The target is a Streptomyces antitoxin of the YwqK family, or possibly one domain of it: MRVNQKDIHTDEDLIAHYEEDEPFTGEVVSHDKEGRMIRLATYVSGILSGPQLQWYPDGTKRSEGRAKQGVVVGEWRKWHPNGRLAEQTFYSTTGCEEGFREWDKDGTLVDEGGRAPEADPPDTPDAPIDPAGLH

The starting binder is a nanobody of 120 residues: QVQLQESGGGLVQAGGSLRLSCAASGSIFSILSTGWYRQAPGKQRELLASITSGGRTKYADSVKDRFTISRDNAKNTVYLQINSLKPEDTAVYYCNSGILDFTAGPSEYWGQGTQVTVSS

The predicted pose of the binder on its target:
């Protein structure tokens, strides 16, 4: 189920709900002032869980990662506006930063540290990214 | 909804010091990164220092020996200690944080800014 951010409310226990219903499970989308989709947040039983995405206004991916019960986990990626990978951050299962890589807008690696699983940018699209910018 | 509030600016004599604070409040699950920026009139906003959730810091070359960024996770606050101030440091100072917002997901927020004025 996909709903708009404006239709979600949070109760006293910080649990997200859609209408007067049970805790929300599904996707929540946010838009900029021109109506372009800029964020997608995934919830399970009212708590951030699963894929979390941001886009630049032109529909280019800005960030992508996962949460588990409100905690960032695994590989998080950010992109430059030109579509090249800008940053990887690797989080533990408890949300602790374990490693990172950073690239400039020309694709040159400019910094890294900690524990990173692989050296090359893995984010060559094998299939179209579905469905950034859909309303 | 998240709000960032800078404080600690003001008027100071050249050679003086200030400690700026960036306090975050609202629907915060975690603060992933924070940067301190400044903007003088007629100039572009420039990044001065940043700190990640893991404590990793970076500094612009122009300030690396005079400025120190730090954080207090229990208070959701990031500090910028600015030492040996010069008239050229006169600007509005802003913080920007990447935050996992439990009402919106991953989001980026700016503070309103705090004025630093360095007299000669």

The site lies mostly on the target's strands and neighboring loops. The binder's CDR1 meets the target loop around Val71, CDR2 faces the acidic Glu97 and Glu102, and CDR3 stretches from Gln5 past Tyr43 and Trp76 to Arg62. Numbering runs sequentially along each chain and follows no antibody scheme.

All structures and effects on binding are computed, and none has been checked by experiment. Each variant is built on and compared with the baseline, the best design so far. Substitutions are always in the binder.

## Tyrosine at 58

In CDR2, Lys58 lies against the target's Glu102 and forms a salt bridge with it. What does p.Lys58Tyr do?

Predicted affinity falls sharply, and the model cannot place the binder reliably. Tyrosine has no positive charge to offer the carboxylate, so losing the salt bridge is a likely cause.

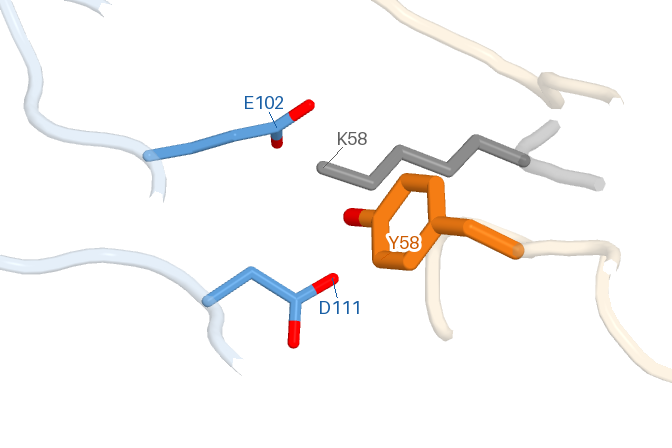
The p.Lys58Tyr substitution near target Glu102 and Asp111, with the old side chain gray, the new one orange and target residues blue. Here and below, any dashes link polar atoms that lie close in one sampled model; some don't hold up in repeat predictions, and the text doesn't count them.

## Tyrosine at 100

The binder's Leu100, in CDR3, rests on the target's Leu48 and Val72. How does p.Leu100Tyr fare?

It underperforms badly in silico, with no dependable binding arrangement. Leucine plausibly fits this nonpolar patch better than a longer, rigid ring with a polar tip.

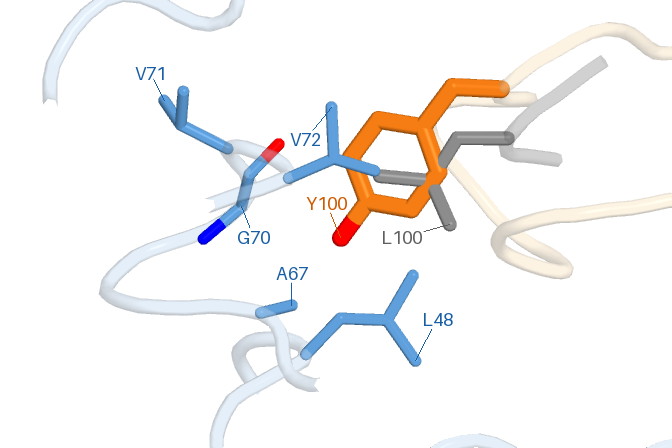
The p.Leu100Tyr substitution beside target Leu48, Val71 and Val72.

## Positions 102, 103 and 106

In CDR3, Phe102 touches the target's Thr10 and Leu14, while Thr103 makes backbone hydrogen bonds to Gln5 and Tyr43. Pro106 sits against target Gln52, Gln54 and Trp76, with a backbone hydrogen bond to Gln54. What follows from p.Phe102Val + p.Thr103Asn + p.Pro106Glu?

The variant is far less likely to bind, by the model, and its position on the target is uncertain. The combination may disturb the loop's shape, but no single substitution can be blamed.

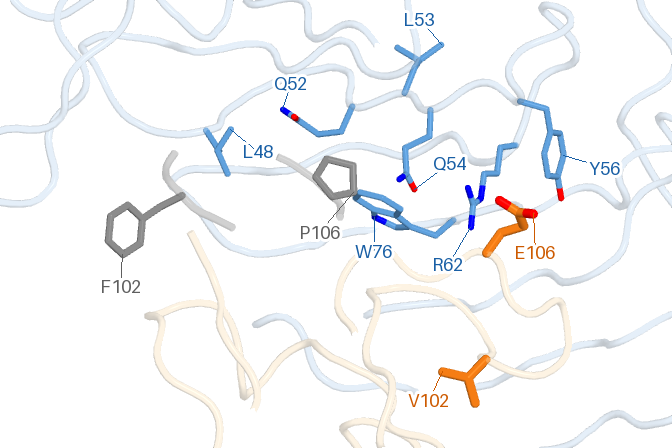
The p.Pro106Glu and p.Phe102Val substitutions in superimposed models, with target Leu48, Gln52, Gln54 and Trp76.

## Tyrosine at 102

The binder's Phe102 leans on target Thr10 and Leu14. What happens when p.Phe102Tyr adds a hydroxyl to its ring?

Predicted affinity rises, and this variant becomes the baseline. Tyr102 keeps those contacts and gains a backbone hydrogen bond to the target's Tyr43. The benefit may therefore come from how the loop sits, more than from the hydroxyl itself.

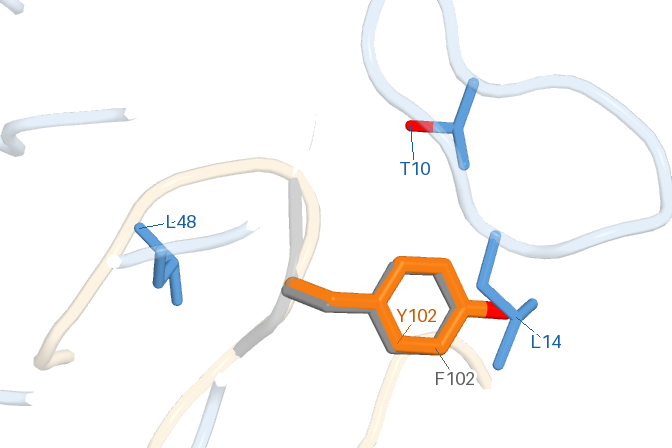
The p.Phe102Tyr substitution with target Thr10, Leu14 and Leu48.

## Histidine at 56

Arg56 in CDR2 forms salt bridges with the target's Glu97 and Glu102 and lies against its Phe100. What is the effect of p.Arg56His?

The substitution is computed to be strongly unfavorable, and no convincing complex emerges. Histidine is shorter and mostly uncharged at neutral pH, so it probably cannot bridge these glutamates as arginine does.

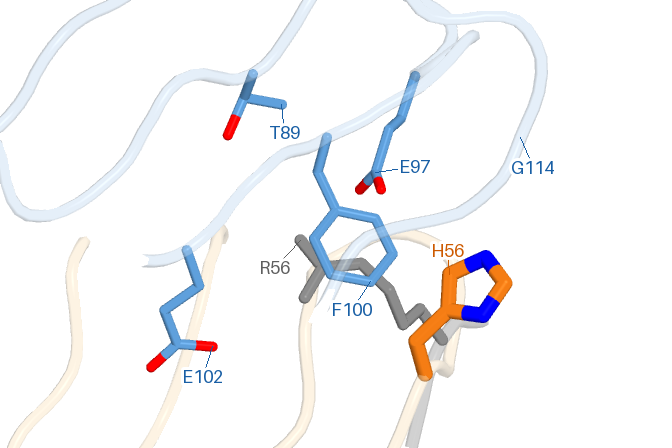
The p.Arg56His substitution facing target Glu97, Phe100 and Glu102.

## Asparagine at 33

Ser33 in CDR1 only grazes the target's Lys78. Does p.Ser33Asn make a difference?

Predicted affinity drops steeply, and the binder's placement becomes unreliable. So faint a contact does not explain this, though there may be too little room for a larger side chain.

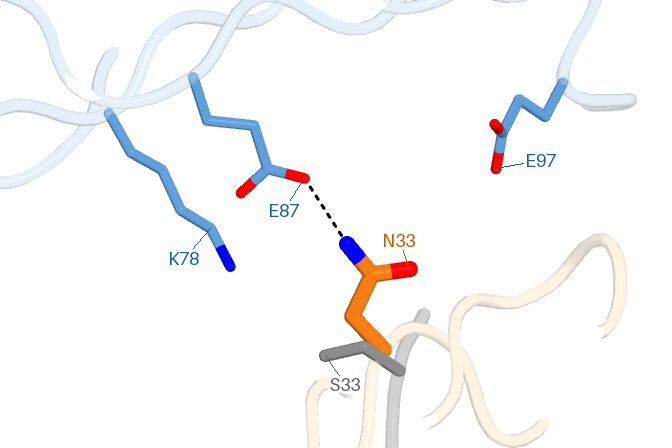
The p.Ser33Asn substitution near target Lys78, Glu87 and Glu97.

## Alanine at 102

The binder's Tyr102 contacts target Thr10 and Leu14 and makes a backbone hydrogen bond to Tyr43. What comes of removing the ring with p.Tyr102Ala?

The variant outperforms the baseline in silico and replaces it. Ala102 keeps the backbone bond. The binder's Phe29 now reaches target Leu14, while Thr103 settles against Thr10 and adds a hydrogen bond to Gln5. The ring is evidently dispensable, and removing it may let neighboring residues move closer.

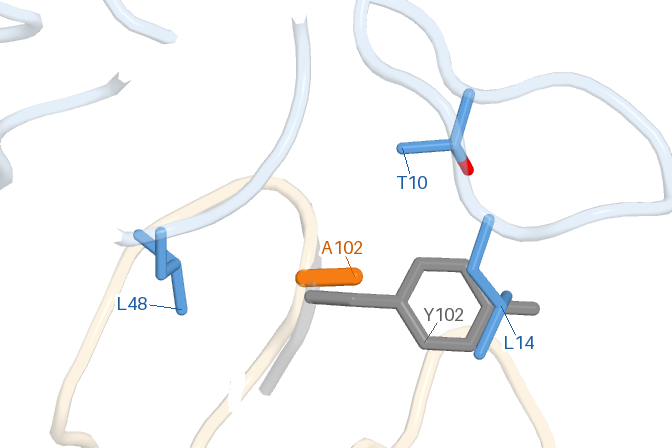
The p.Tyr102Ala substitution with target Thr10, Leu14 and Leu48.

## Positions 29, 98 and 106

Phe29 in CDR1 covers the target's Leu14, Leu48 and Gly70. In CDR3, Gly98 has no lasting contact, and Pro106 meets target Gln52, Gln54 and Trp76. How does p.Phe29Leu + p.Gly98Asp + p.Pro106Glu compare?

The combination is computed to be favorable, and all three substitutions are carried forward. Leu29 stays against target Leu48, and Asp98 forms a salt bridge with Lys78. Glu106 lies on Trp76 and hydrogen bonds to Gln54 and Ser63, with backbone bonds to Arg39 and Gln54.

Acidic side chains plausibly suit this polar, partly basic surface, although the credit cannot be divided. Glu106 also appeared in the earlier triple substitution, so a residue's prospects cannot be read from one combination.

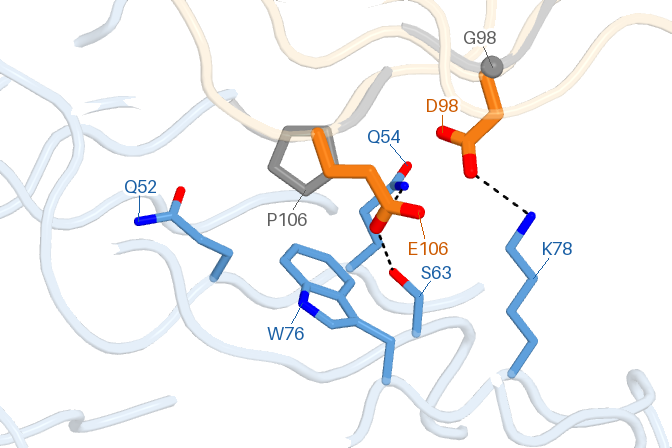
The p.Pro106Glu and p.Gly98Asp substitutions with target Gln54, Ser63, Trp76 and Lys78.

## Tryptophan at 27

Ser27 in CDR1 brushes the target's Thr10 and Leu14. What does p.Ser27Trp bring?

By the model, binding becomes much less likely. Trp27 does contact Leu14, but the binder docks differently. The large ring may not fit the previous arrangement, so the new contact comes at a cost.

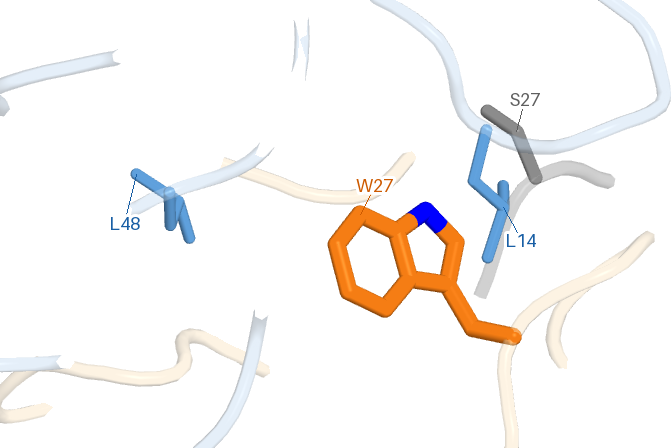
The p.Ser27Trp substitution in superimposed models, near target Leu14 and Leu48.

## Serine at 32

Leu32 in CDR1 rests against the target's Val72. How does the design respond to p.Leu32Ser?

Predicted affinity falls a long way. Ser32 makes no persistent contact, and the binder shifts on the target. Leucine's nonpolar bulk probably helps seat the binder in a way that small, polar serine cannot.

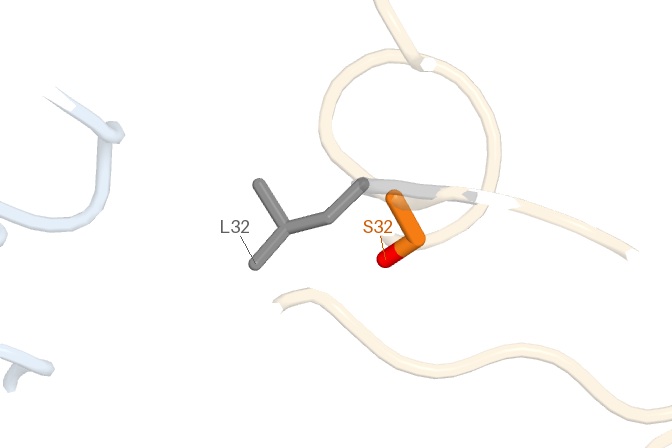
The p.Leu32Ser substitution in superimposed models, with no target residue near enough to be drawn.

## Aspartate at 29

The binder's Leu29 touches the target's Leu48. What does a negative charge do here, in p.Leu29Asp?

The variant underperforms in silico. Asp29 only skims target Leu14, Leu48 and Gly70. The binder's Leu100 also loses touch with Val72, and Thr103 loses a hydrogen bond to Gln5. A short carboxylate side chain is probably a poor cover for this nonpolar surface.

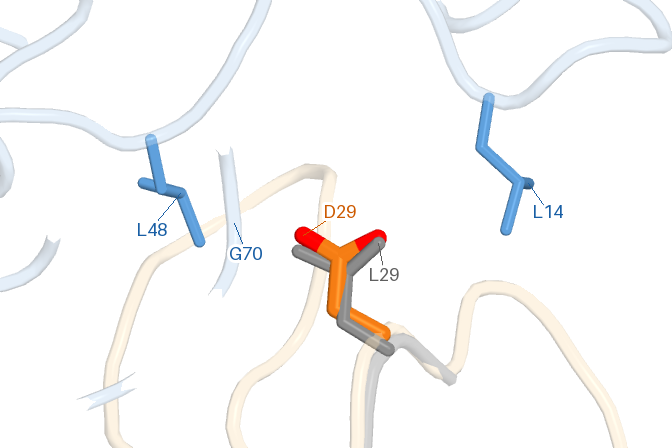
The p.Leu29Asp substitution beside target Leu14, Leu48 and Gly70.

## Arginine at 29

Starting again from Leu29 against target Leu48, what does a positive charge do, in p.Leu29Arg?

Predicted affinity is essentially unchanged, and the baseline keeps leucine. Arg29 lies along target Leu14 and Gly70 and hydrogen bonds to the Leu14 backbone. Its long hydrocarbon stem can apparently supply packing that aspartate cannot, while its tip finds a polar partner.

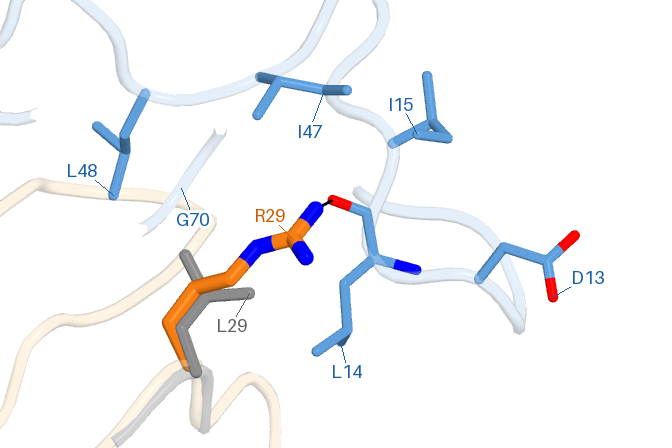
The p.Leu29Arg substitution with target Leu14, Leu48 and Gly70.

## Tyrosine at 100 in a new setting

In the current baseline, the binder's Leu100 contacts target Leu48, Val71 and Val72. How does p.Leu100Tyr do in this background?

It is computed to be unfavorable, though less severely than before. Tyr100 spreads over target Leu48, Gln52, Ala67, Gly70 and Val72 and hydrogen bonds to Gln52. However, the binder's Leu29 loses Leu48, Ala104 loses its packing against Gln5, and Thr103 gives up a hydrogen bond to Gln5. The ring seems to gain its contacts at its neighbors' expense.

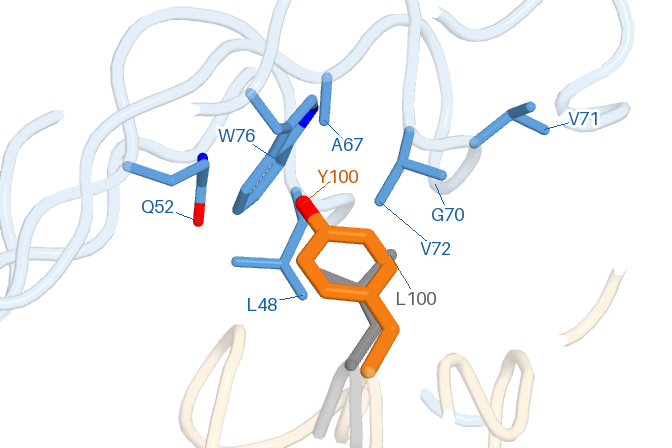
The p.Leu100Tyr substitution among target Leu48, Gln52, Ala67, Gly70 and Val72.

## Positions 52, 98 and 105

Thr52 in CDR2 hydrogen bonds to the target's Glu97, and Asp98 pairs with its Lys78. Gly105 in CDR3 passes lightly over target Ala41, Tyr43, Leu48 and Gln52. What results from p.Thr52Ile + p.Asp98Pro + p.Gly105Leu?

The variant performs far below the baseline in silico and has no trustworthy placement. Isoleucine lacks the hydroxyl, proline lacks the charge, and leucine adds bulk close to the target. Any of these could be responsible.

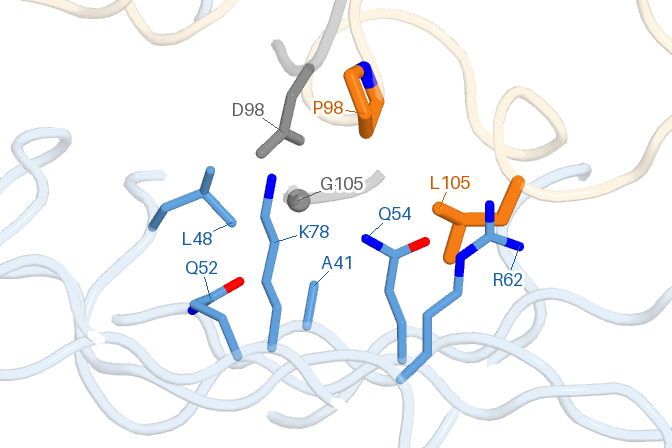
The p.Gly105Leu and p.Asp98Pro substitutions in superimposed models, with target Ala41, Leu48, Gln52 and Lys78.

## Glutamine at 108

Glu108 in CDR3 forms a salt bridge with the target's Arg62. What happens when p.Glu108Gln removes its charge?

The computed effect is about neutral, so the baseline stands. Gln108 hydrogen bonds to target Gln54 and Arg62, while the binder's Arg56 loses its salt bridge to Glu102. The amide's hydrogen bonds appear able to stand in for the charge pair at this position.

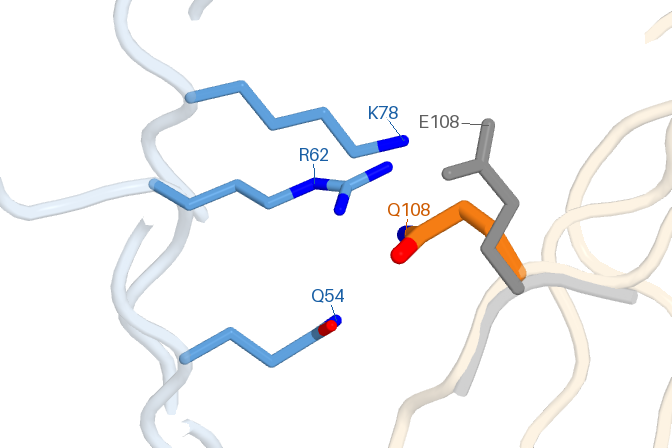
The p.Glu108Gln substitution with target Gln54, Arg62 and Lys78.

## Positions 27, 28 and 100

In CDR1, Ser27 lightly touches target Thr10 and Leu14, and Ile28 grazes Leu14. The binder's Leu100 sits on target Leu48, Val71 and Val72. What is the outcome of p.Ser27Arg + p.Ile28Trp + p.Leu100Thr?

Predicted affinity falls markedly. Arg27 lies against target Thr10 and Leu14 and hydrogen bonds to the backbone of Thr10 and Asp11, but Trp28 and Thr100 make only glancing contact. The binder's Thr103 trades its hydrogen bonds to Gln5 for bonding with Thr10, and Leu29 leaves Leu48. Weaker nonpolar packing is a plausible cause, though no substitution is isolated.

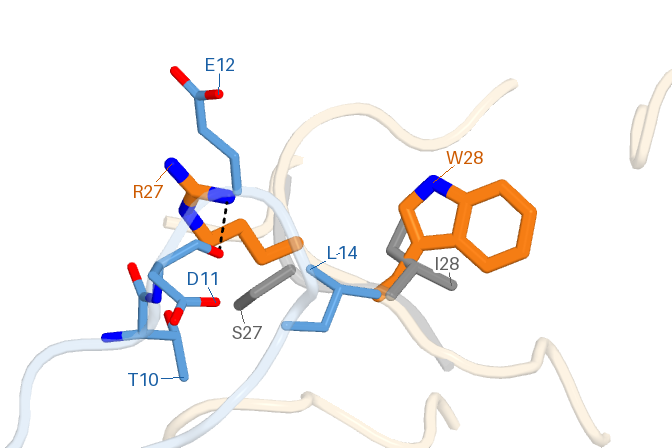
The p.Ser27Arg and p.Ile28Trp substitutions near target Thr10, Asp11, Glu12 and Leu14.

## What the target asks of a binder

The best design carries p.Phe29Leu + p.Gly98Asp + p.Phe102Ala + p.Pro106Glu. It far outperforms the starting nanobody in silico, and its interface is modeled with confidence.

Its sequence is: QVQLQESGGGLVQAGGSLRLSCAASGSILSILSTGWYRQAPGKQRELLASITSGGRTKYADSVKDRFTISRDNAKNTVYLQINSLKPEDTAVYYCNSDILDATAGESEYWGQGTQVTVSS

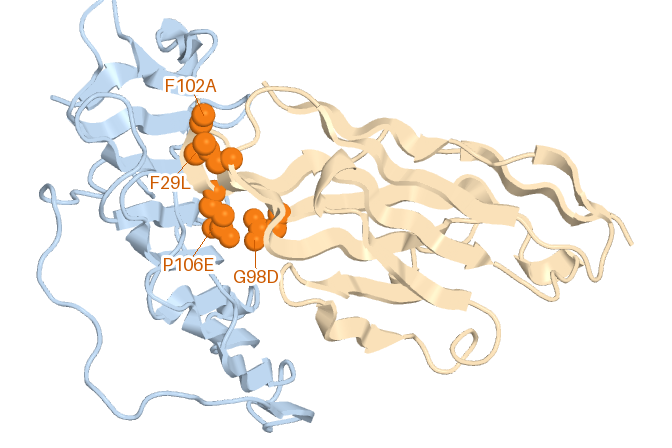
The final complex, with the target pale blue, the binder pale orange and side chains that differ from the start as orange spheres.

The predictions favor long, positive side chains at binder positions 56 and 58. Arg56 reaches the target's Glu87, Glu97 and Glu102, and Lys58 pairs with Glu102. Nearby, the binder's Thr52 and the backbone of Gly54 hydrogen bond to Glu97.

Over the target's Leu48, Val71 and Val72, the predictions favor leucine at binder positions 32 and 100. Position 29 accepts leucine or arginine, apparently needing a side chain long enough to pack.

Along CDR3, the preferred design has a small residue at 102, and the backbone of residues 102 to 104 hydrogen bonds to the target's Tyr43, with Thr103 also holding Gln5. The binder's Asp98 faces target Lys78, and Glu106 meets Gln54, Ser63 and Trp76, although these two acids are supported only jointly, together with Leu29. Binder position 108 can meet target Arg62 with either glutamate or glutamine.

The predictions argue against replacing the positive residues at binder positions 56 and 58 with neutral rings, and against tryptophan at 27, aspartate at 29, serine at 32, asparagine at 33 and tyrosine at 100. They favor side chains that fit while leaving their neighbors' contacts intact.